# Mutations in a minibinder against anthranilate synthase component II

The target is anthranilate synthase component II from Bacteroidales, possibly a single domain of it.

Target sequence: MQAIGEAFGAKLLNLTQVHHGVCSDIRILMRDEPLFADLYPAFRAGRYHSWVVSRQDFPDCLEVTAEDYEEGQVMALRHRQYDVRGVQFHPESILTPSGKTIIANWLK

Starting binder sequence: QDWAERAGILEFSPEEYEALESSSDPELRRLALRVRRRNYERFGIETEEELIEVLREMGREAQ

A model of the two together, with the target as the first chain:
């Protein structure tokens, strides 16, 4: 997710609190997002990060596709024109039960 | 323009790829390899560093 943000002009923020093995409720913002097919409106995910993509001056060419319920941090984004997607949560984690579903949805 | 036809990227960090590929769940391991292959084969690249450069080129073209 961070490499996509930087490539297309998003700002990154270093969090003062690092999320190490935090399980969060993730809200799906885009009902038509294929990555999250059959998961609307929400899923749980593990987070292991100290950086986030900032919403400040967020590039028009990107859109947020998921956020955490508690803080509203960007958890997934996509390019509006290109088929380019990134996630901030860890689909491999045991804290992300839907991780296989998410990866399989993209591969379809 | 060419990027719109070649797009099909799901970007993970190197740490996430390593965790997926070393997962105790064999299905996660297989899925991770398929994601990496799709990302790399589409652009004729072999490394994550090259994929990051593809993304940077896309960003330059969009400006």

All structures and outcomes described here are computed predictions, and none is an experimental measurement.

## Leu55Ser

The predicted effect of Leu55Ser is negative, and the starting design is kept. Leu55, in the binder's third helix, rests against Ile4 in a target helix, whereas the serine variant cannot be placed reliably on the target. A small polar side chain probably leaves this hydrophobic partner poorly covered.

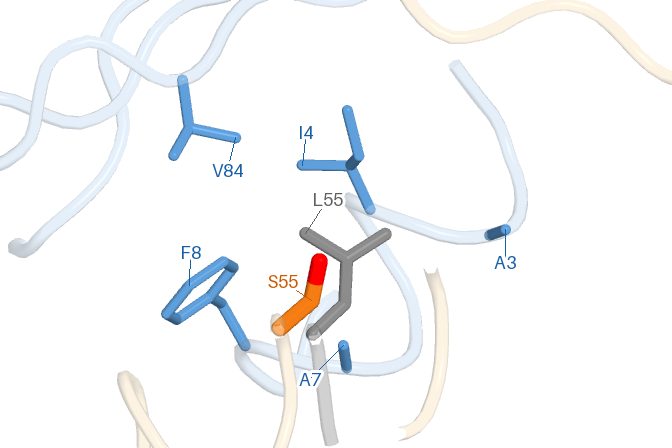
Leu55Ser near target Ile4, Ala7 and Phe8, with the old side chain in gray, the new one in orange and target residues in blue. Each close-up shows one of several predicted models, with close polar atoms joined by dashes; some don't hold up in repeat predictions, and the text doesn't count them.

## Ile9Arg

Ile9Arg has a negative predicted effect. From a binder loop, Ile9 forms main-chain hydrogen bonds with target Asp83 and Arg85 and touches Val84 between them. With arginine, no dependable binding arrangement emerges. Arginine has the same backbone groups, so the likelier problem is a long, charged side chain beside the nonpolar valine.

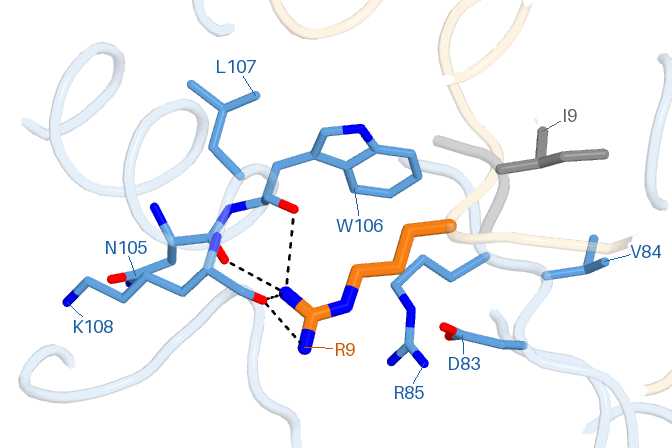
Ile9Arg with target Asp83, Val84, Arg85 and Trp106.

## Leu31Ala

For Leu31Ala the predicted effect is neutral, and the mutation is not retained. Leu31, in the binder's second helix, reaches Lys100, Ile103 and Leu107 along a target helix. Alanine reaches only Ile103. The lost contacts appear dispensable, perhaps because neighboring binder residues also cover this helix.

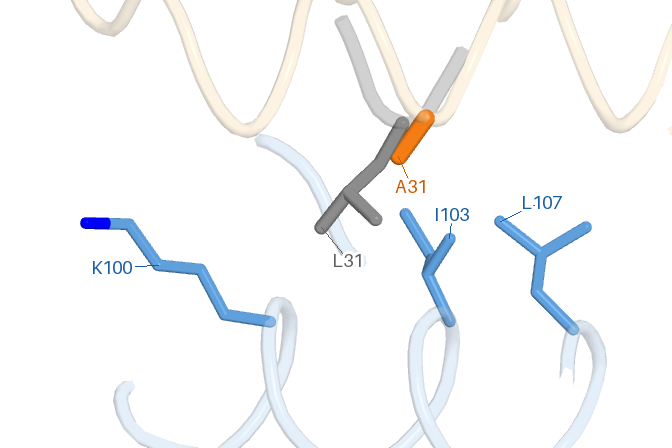
Leu31Ala with target Lys100, Ile103 and Leu107.

## Ala4Met, Glu11Asp and Glu27Pro

Together, Ala4Met, Glu11Asp and Glu27Pro have a negative predicted effect. Before the change, binder Ala4 touches target Tyr82, Glu11 hydrogen-bonds to the backbone of target Met1 and Arg85, and Glu27 forms a salt bridge with target Lys100. The variant's position on the target is uncertain. Proline removes a charge partner and may disturb the second helix, but the three mutations cannot be judged separately.

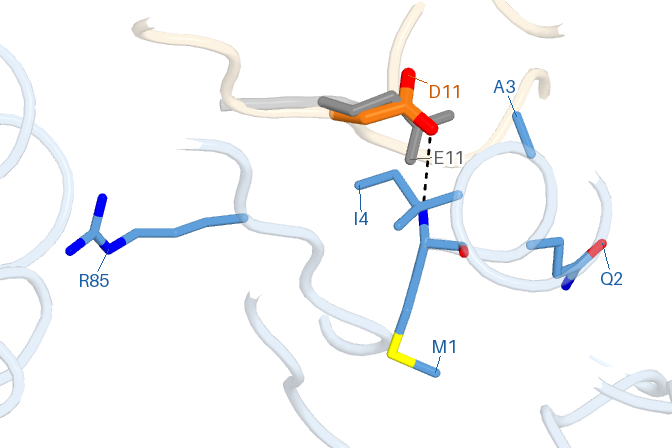
Glu11Asp with target Met1, Ile4 and Arg85.

## Ala62Val

Ala62Val is predicted to be neutral and is set aside. Ala62, near the end of the binder's third helix, only grazes target Phe8, while the larger valine makes contact with target Tyr82. A little extra nonpolar contact at this edge seems to add nothing appreciable.

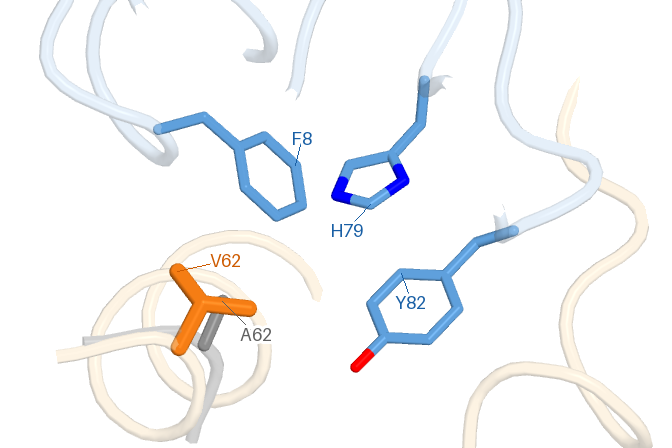
Ala62Val with target Phe8, His79 and Tyr82.

## Phe12Lys

With Phe12Lys, the predicted effect is negative. The ring of Phe12, on the binder loop, lies against target Val87 and Pro91, and the lysine variant has no trustworthy modelled complex. These nonpolar partners suit a broad hydrophobic ring. Lysine probably covers them less well and brings a charge that is costly to bury.

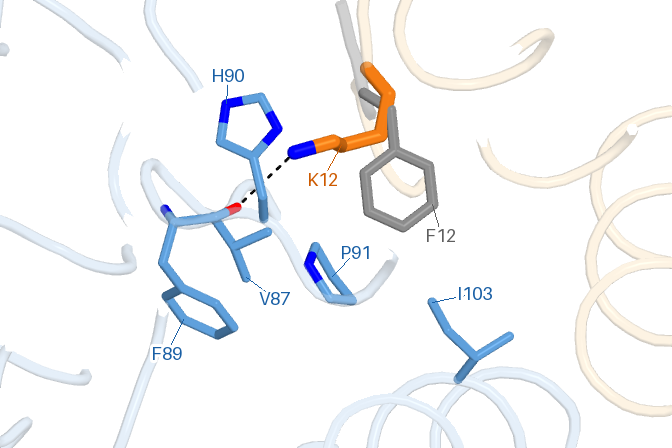
Phe12Lys with target Val87, Pro91 and Ile103.

## Ile9Gln, Glu11Ile and Leu55Pro

The combination of Ile9Gln, Glu11Ile and Leu55Pro gives a negative predicted effect. In the starting binder, Ile9 touches target Val84, Glu11 and Leu55 both touch target Ile4, and residues 9 and 11 pair with the target's backbone. How the variant would sit is unresolved. A polar group beside Val84 or a proline within the third helix could each do harm, though neither is isolated here.

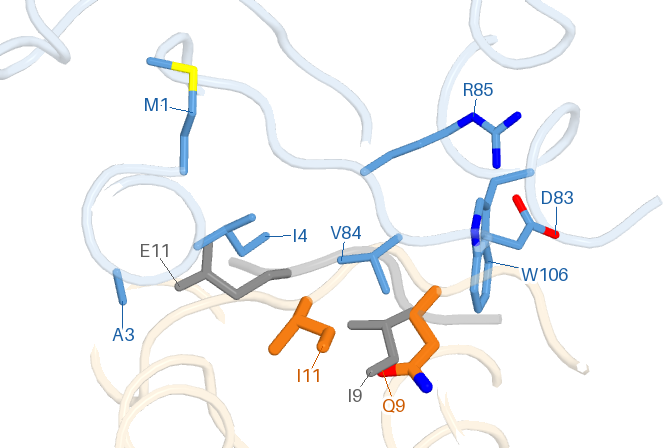
Glu11Ile and Ile9Gln with target Met1, Ile4, Val84 and Arg85.

## Gly8His

The predicted effect of Gly8His is positive, making this variant the best design so far. Gly8, in the binder loop, meets target Asp83 through a main-chain hydrogen bond. Histidine both hydrogen-bonds to Asp83 and lies against it, and a polar ring able to donate hydrogen bonds is a plausible match for this acidic site. Nearby adjustments may also count: binder Glu11 gains contact with target Met1 and Ala3, while binder Ala7 leaves target Tyr82 and Asp83.

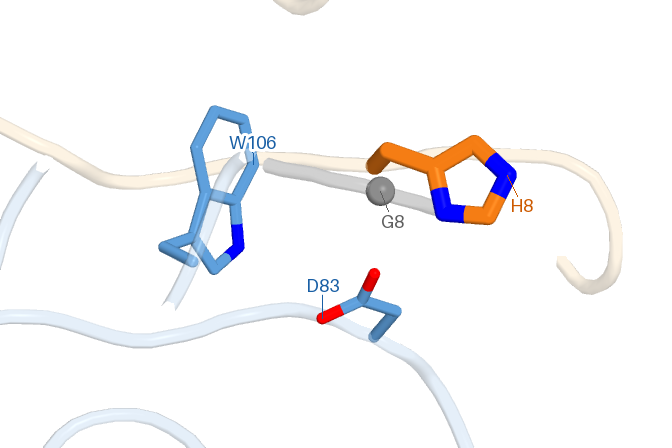
Gly8His with target Asp83 and Trp106.

## Met58Asp

Met58Asp, made on the His8 design, has a strongly negative predicted effect. Met58 extends from the binder's third helix to target Phe8 and Val84. With aspartate, the binder finds no well-defined placement. A short carboxylate would struggle to span this hydrophobic patch and would lose water without gaining a charge partner.

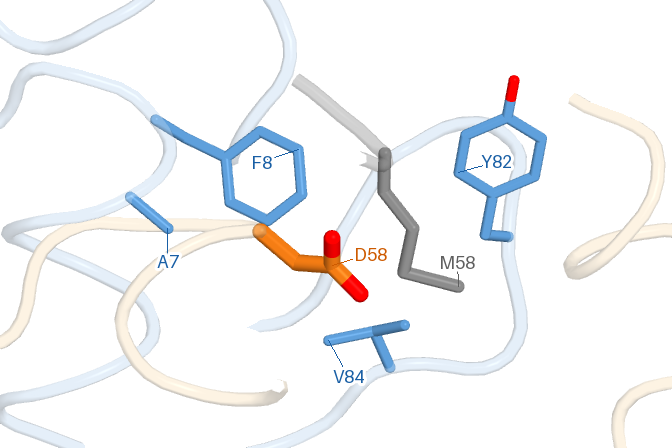
Met58Asp, with the variant laid onto the earlier design's pose, near target Phe8, Tyr82 and Val84.

## Glu5Gly, Glu16Arg and Leu31Val

For Glu5Gly, Glu16Arg and Leu31Val together, the predicted effect is strongly negative. In the best design so far, binder Glu5 touches target Tyr82, Glu16 lies against target His90 near the like-charged Glu92, and Leu31 meets target Lys100, Ile103 and Ala104. The variant's modelled complex is unreliable. Arginine might be expected to relieve charge repulsion, but any such benefit is lost in the combination, and the cause remains open.

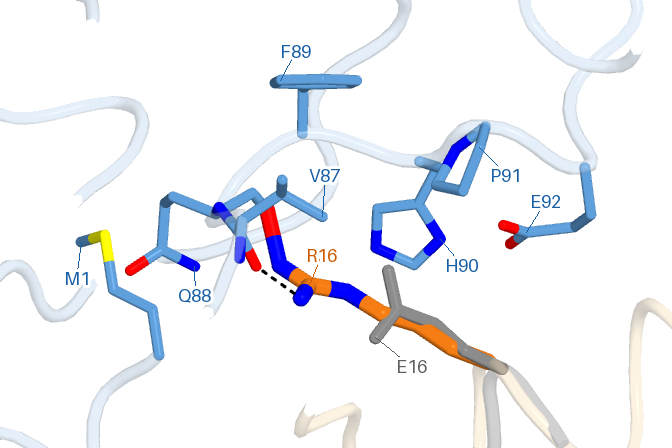
Glu16Arg with target Val87, Phe89, His90 and Glu92.

## Leu28Arg

A negative effect is predicted for Leu28Arg. Leu28, in the binder's second helix, leans on target Lys100, and the arginine variant does not settle into a credible position. Leucine can cover the hydrocarbon part of a lysine. Arginine probably brings unfavorable positive charge to a residue already paired with binder Asp25 and Glu27 in the starting design.

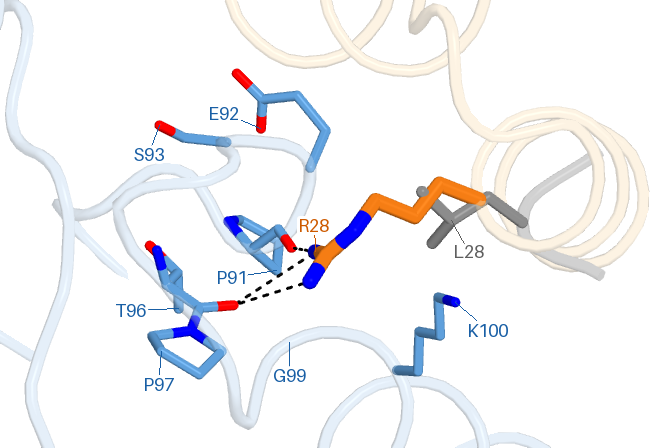
Leu28Arg with target Glu92, Pro97 and Lys100.

## Leu20Met

Leu20Met has a strongly positive predicted effect and joins His8 in the best design so far. In the binder's first helix, both leucine and methionine touch target Glu92. Elsewhere, binder Glu11 loses contact with target Ala3, and binder Phe12 with target Ile103. The unbranched, flexible methionine may fit more easily, but the contacts do not explain so large a gain.

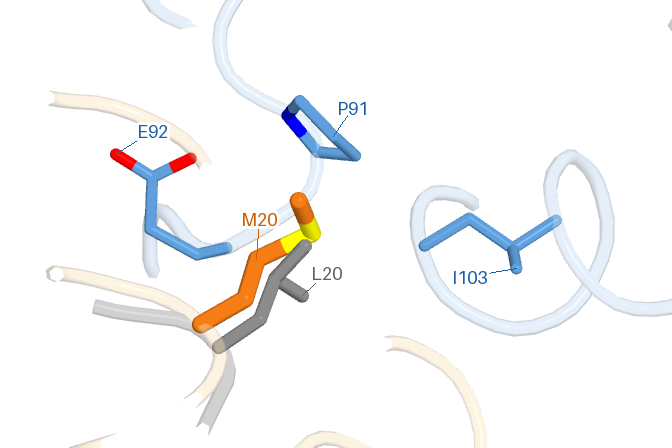
Leu20Met with target Pro91, Glu92 and Ile103.

## Asp25Tyr

The predicted effect of Asp25Tyr is strongly negative. Asp25, in the loop before the binder's second helix, forms a salt bridge with target Lys100. Tyrosine instead touches target Ile94 and makes a main-chain hydrogen bond with Glu92. The whole binder shifts, and its Glu27 and Leu31 also leave Lys100. Despite new contacts elsewhere, the result suggests that the acidic side chain helps hold this region in register.

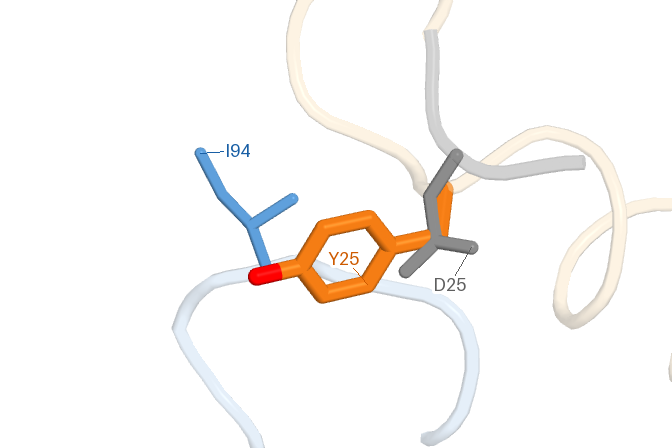
Asp25Tyr near target Ile94, with the old binder laid onto the new pose.

## His8Pro

His8Pro, too, has a strongly negative predicted effect. Binder His8 hydrogen-bonds to target Asp83, whereas proline only brushes Asp83 and Trp106. Unlike glycine or histidine, proline has no hydrogen bond donor to offer. Its rigid ring may also distort the loop just where it pairs with the target's backbone.

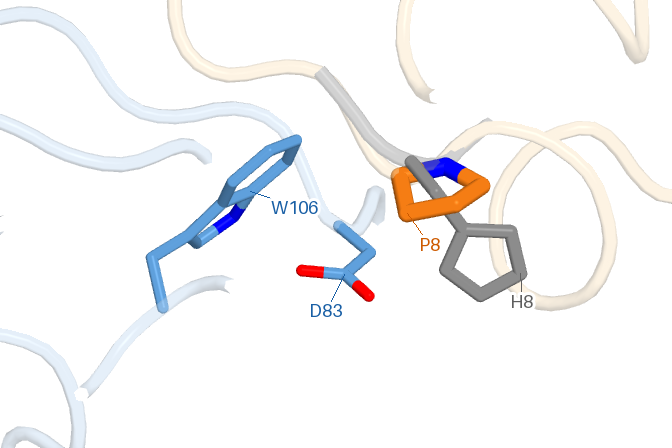
His8Pro with target Asp83 and Trp106.

## Ile9Met, Glu16Lys and Arg56His

Combining Ile9Met, Glu16Lys and Arg56His produces a negative predicted effect. Binder Met9 preserves the main-chain bonds and the contact with target Val84. Lys16 stays against target His90 and adds hydrogen bonds to the backbone of Val87, Gln88 and Phe89. His56, in the third helix, meets target Ala7, which arginine hardly reaches. The interface looks richer, so these contacts do not account for the decline, and no single mutation can be blamed.

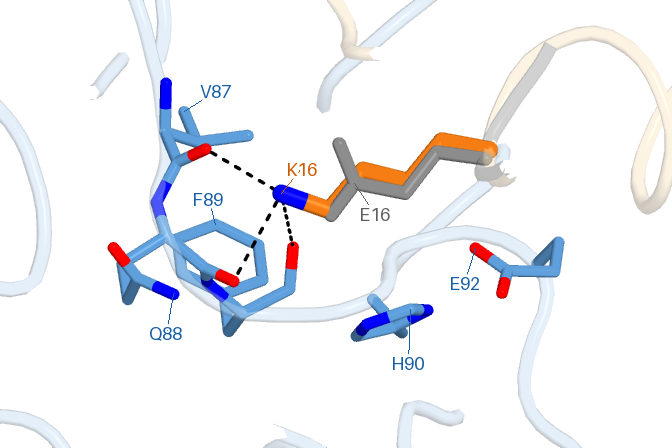
Glu16Lys with target Val87, Gln88, Phe89 and His90.

## His8Lys, Ile9Asp and Met58Leu

The joint predicted effect of His8Lys, Ile9Asp and Met58Leu is strongly negative. Binder His8 normally bonds to target Asp83, Ile9 adjoins Val84, and Met58 spans Phe8, Tyr82 and Val84. No convincing complex is obtained for the variant. Aspartate at position 9 is a reasonable suspect, given the nonpolar valine and acidic Asp83 nearby, but the other mutations also alter established contacts.

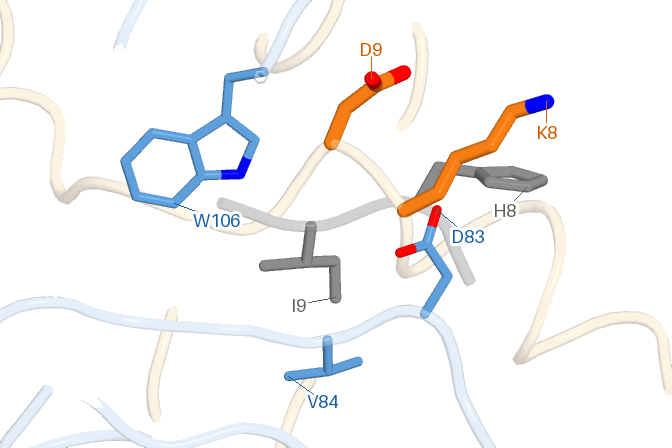
His8Lys and Ile9Asp with target Asp83, Val84 and Trp106.

## Glu11Leu

Glu11Leu is neutral in its predicted effect and is not carried forward. Leucine gives up the hydrogen bond to the backbone of target Met1 but keeps the contact with Ile4 and the main-chain bond to Arg85. Smaller rearrangements include the loss of binder Arg38's hydrogen bond to target Trp106. Position 11 appears to depend more on its backbone than on its charge.

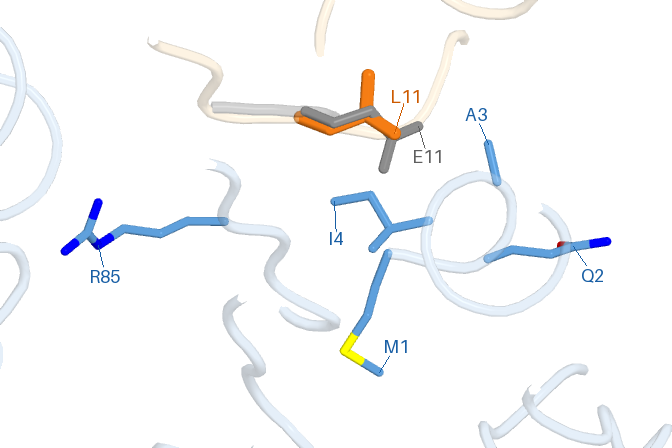
Glu11Leu with target Met1, Ile4 and Arg85.

## Glu16Gln, Ile52Thr and Gly59Ala

For Glu16Gln, Ile52Thr and Gly59Ala, the predicted effect is positive, and all three enter the best design so far. Gln16, in the binder's first helix, keeps the contact with target His90 and adds hydrogen bonds to the backbone of Val87 and Phe89. Its amide can donate such bonds, which a carboxylate cannot. In the third helix, Ala59 reaches target Phe8 more fully than glycine does, while Thr52, like isoleucine, only skims target Ala3.

Both the new bonds and the snugger helix could help, but the credit cannot be divided. Lys16 makes similar bonds in a variant that fares worse, so these alone do not guarantee a gain.

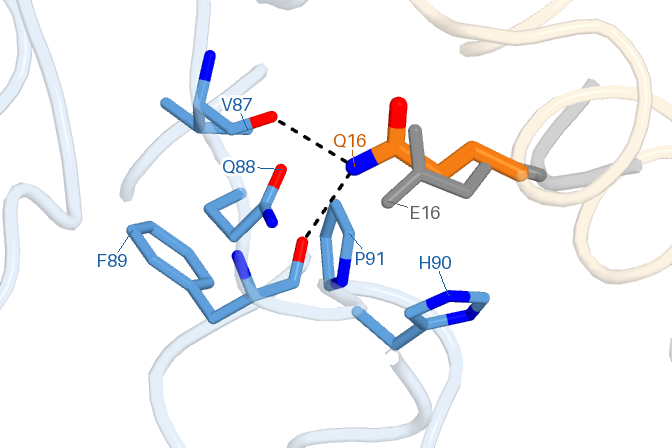
Glu16Gln with target Val87, Phe89 and His90.

## Glu11Asp, Glu15Gln and Ala19Leu

Glu11Asp, Glu15Gln and Ala19Leu leave the prediction essentially unchanged and are not retained. Binder Asp11 still bonds to the backbone of target Met1 and Arg85 and touches Ile4, though it loses Ala3. In the first helix, Gln15 turns a glancing approach to target His90 into a contact, and Leu19 meets target Glu92 as alanine does. The main interactions survive, which is consistent with the neutral effect.

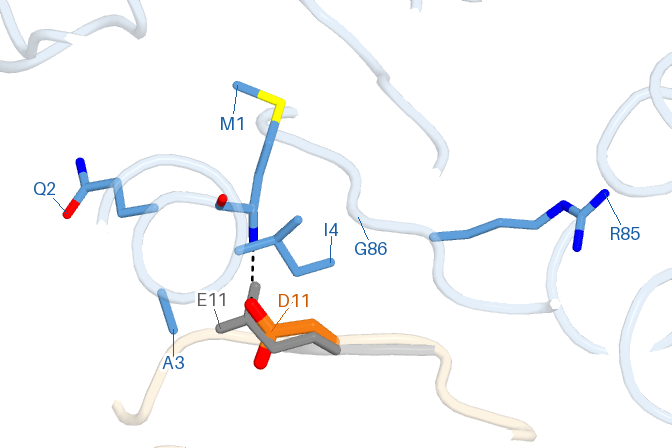
Glu11Asp with target Met1, Ala3, Ile4 and Arg85.

## The resulting design

The best design overall carries Gly8His, Glu16Gln, Leu20Met, Ile52Thr and Gly59Ala. Relative to the start, their combined predicted effect is strongly positive, and the interface is modelled with confidence.

Final binder sequence: QDWAERAHILEFSPEQYEAMESSSDPELRRLALRVRRRNYERFGIETEEELTEVLREMAREAQ

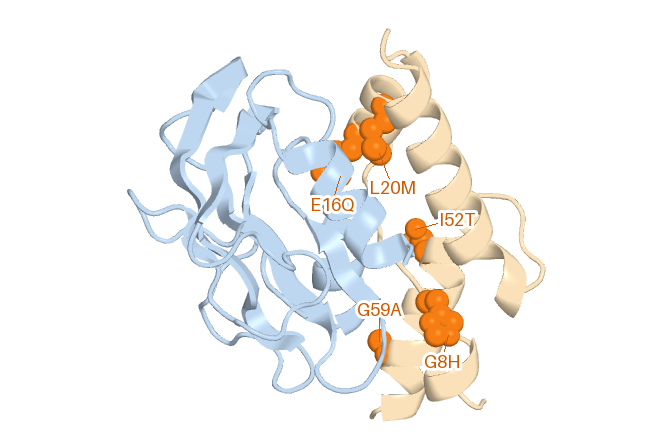
The whole final complex, with the target in pale blue, the binder in pale orange and side chains that differ from the start as orange spheres.

## What this target wants from a binder

The predictions favor a binder loop that pairs its backbone with target Asp83 and Arg85. Along that loop they favor histidine at position 8 for Asp83, isoleucine at 9 beside Val84, and a hydrophobic ring at 12 over Val87 and Pro91. Position 11 is more permissive, accepting leucine or, in combination, aspartate.

On one side, the predictions favor nonpolar residues at binder positions 55 and 58 against target Ile4, Phe8 and Val84. On the other, they favor methionine at 20 beside target Glu92, and aspartate at 25 with leucine at 28 around target Lys100. Glutamine at 16 and alanine at 59 are supported only as part of a group. Binder Leu10, Val35 and Arg38 meet target Trp106 in the final model, but their importance is untested.

The changes to avoid, by these predictions, are charge at binder positions 9, 12 and 58, a small polar residue at 55, arginine at 28, proline at 8, and loss of the acidic partner for target Lys100 at 25. Trimming position 31 to alanine or enlarging position 62 to valine matters little, and added contacts alone are a poor guide to a better predicted design.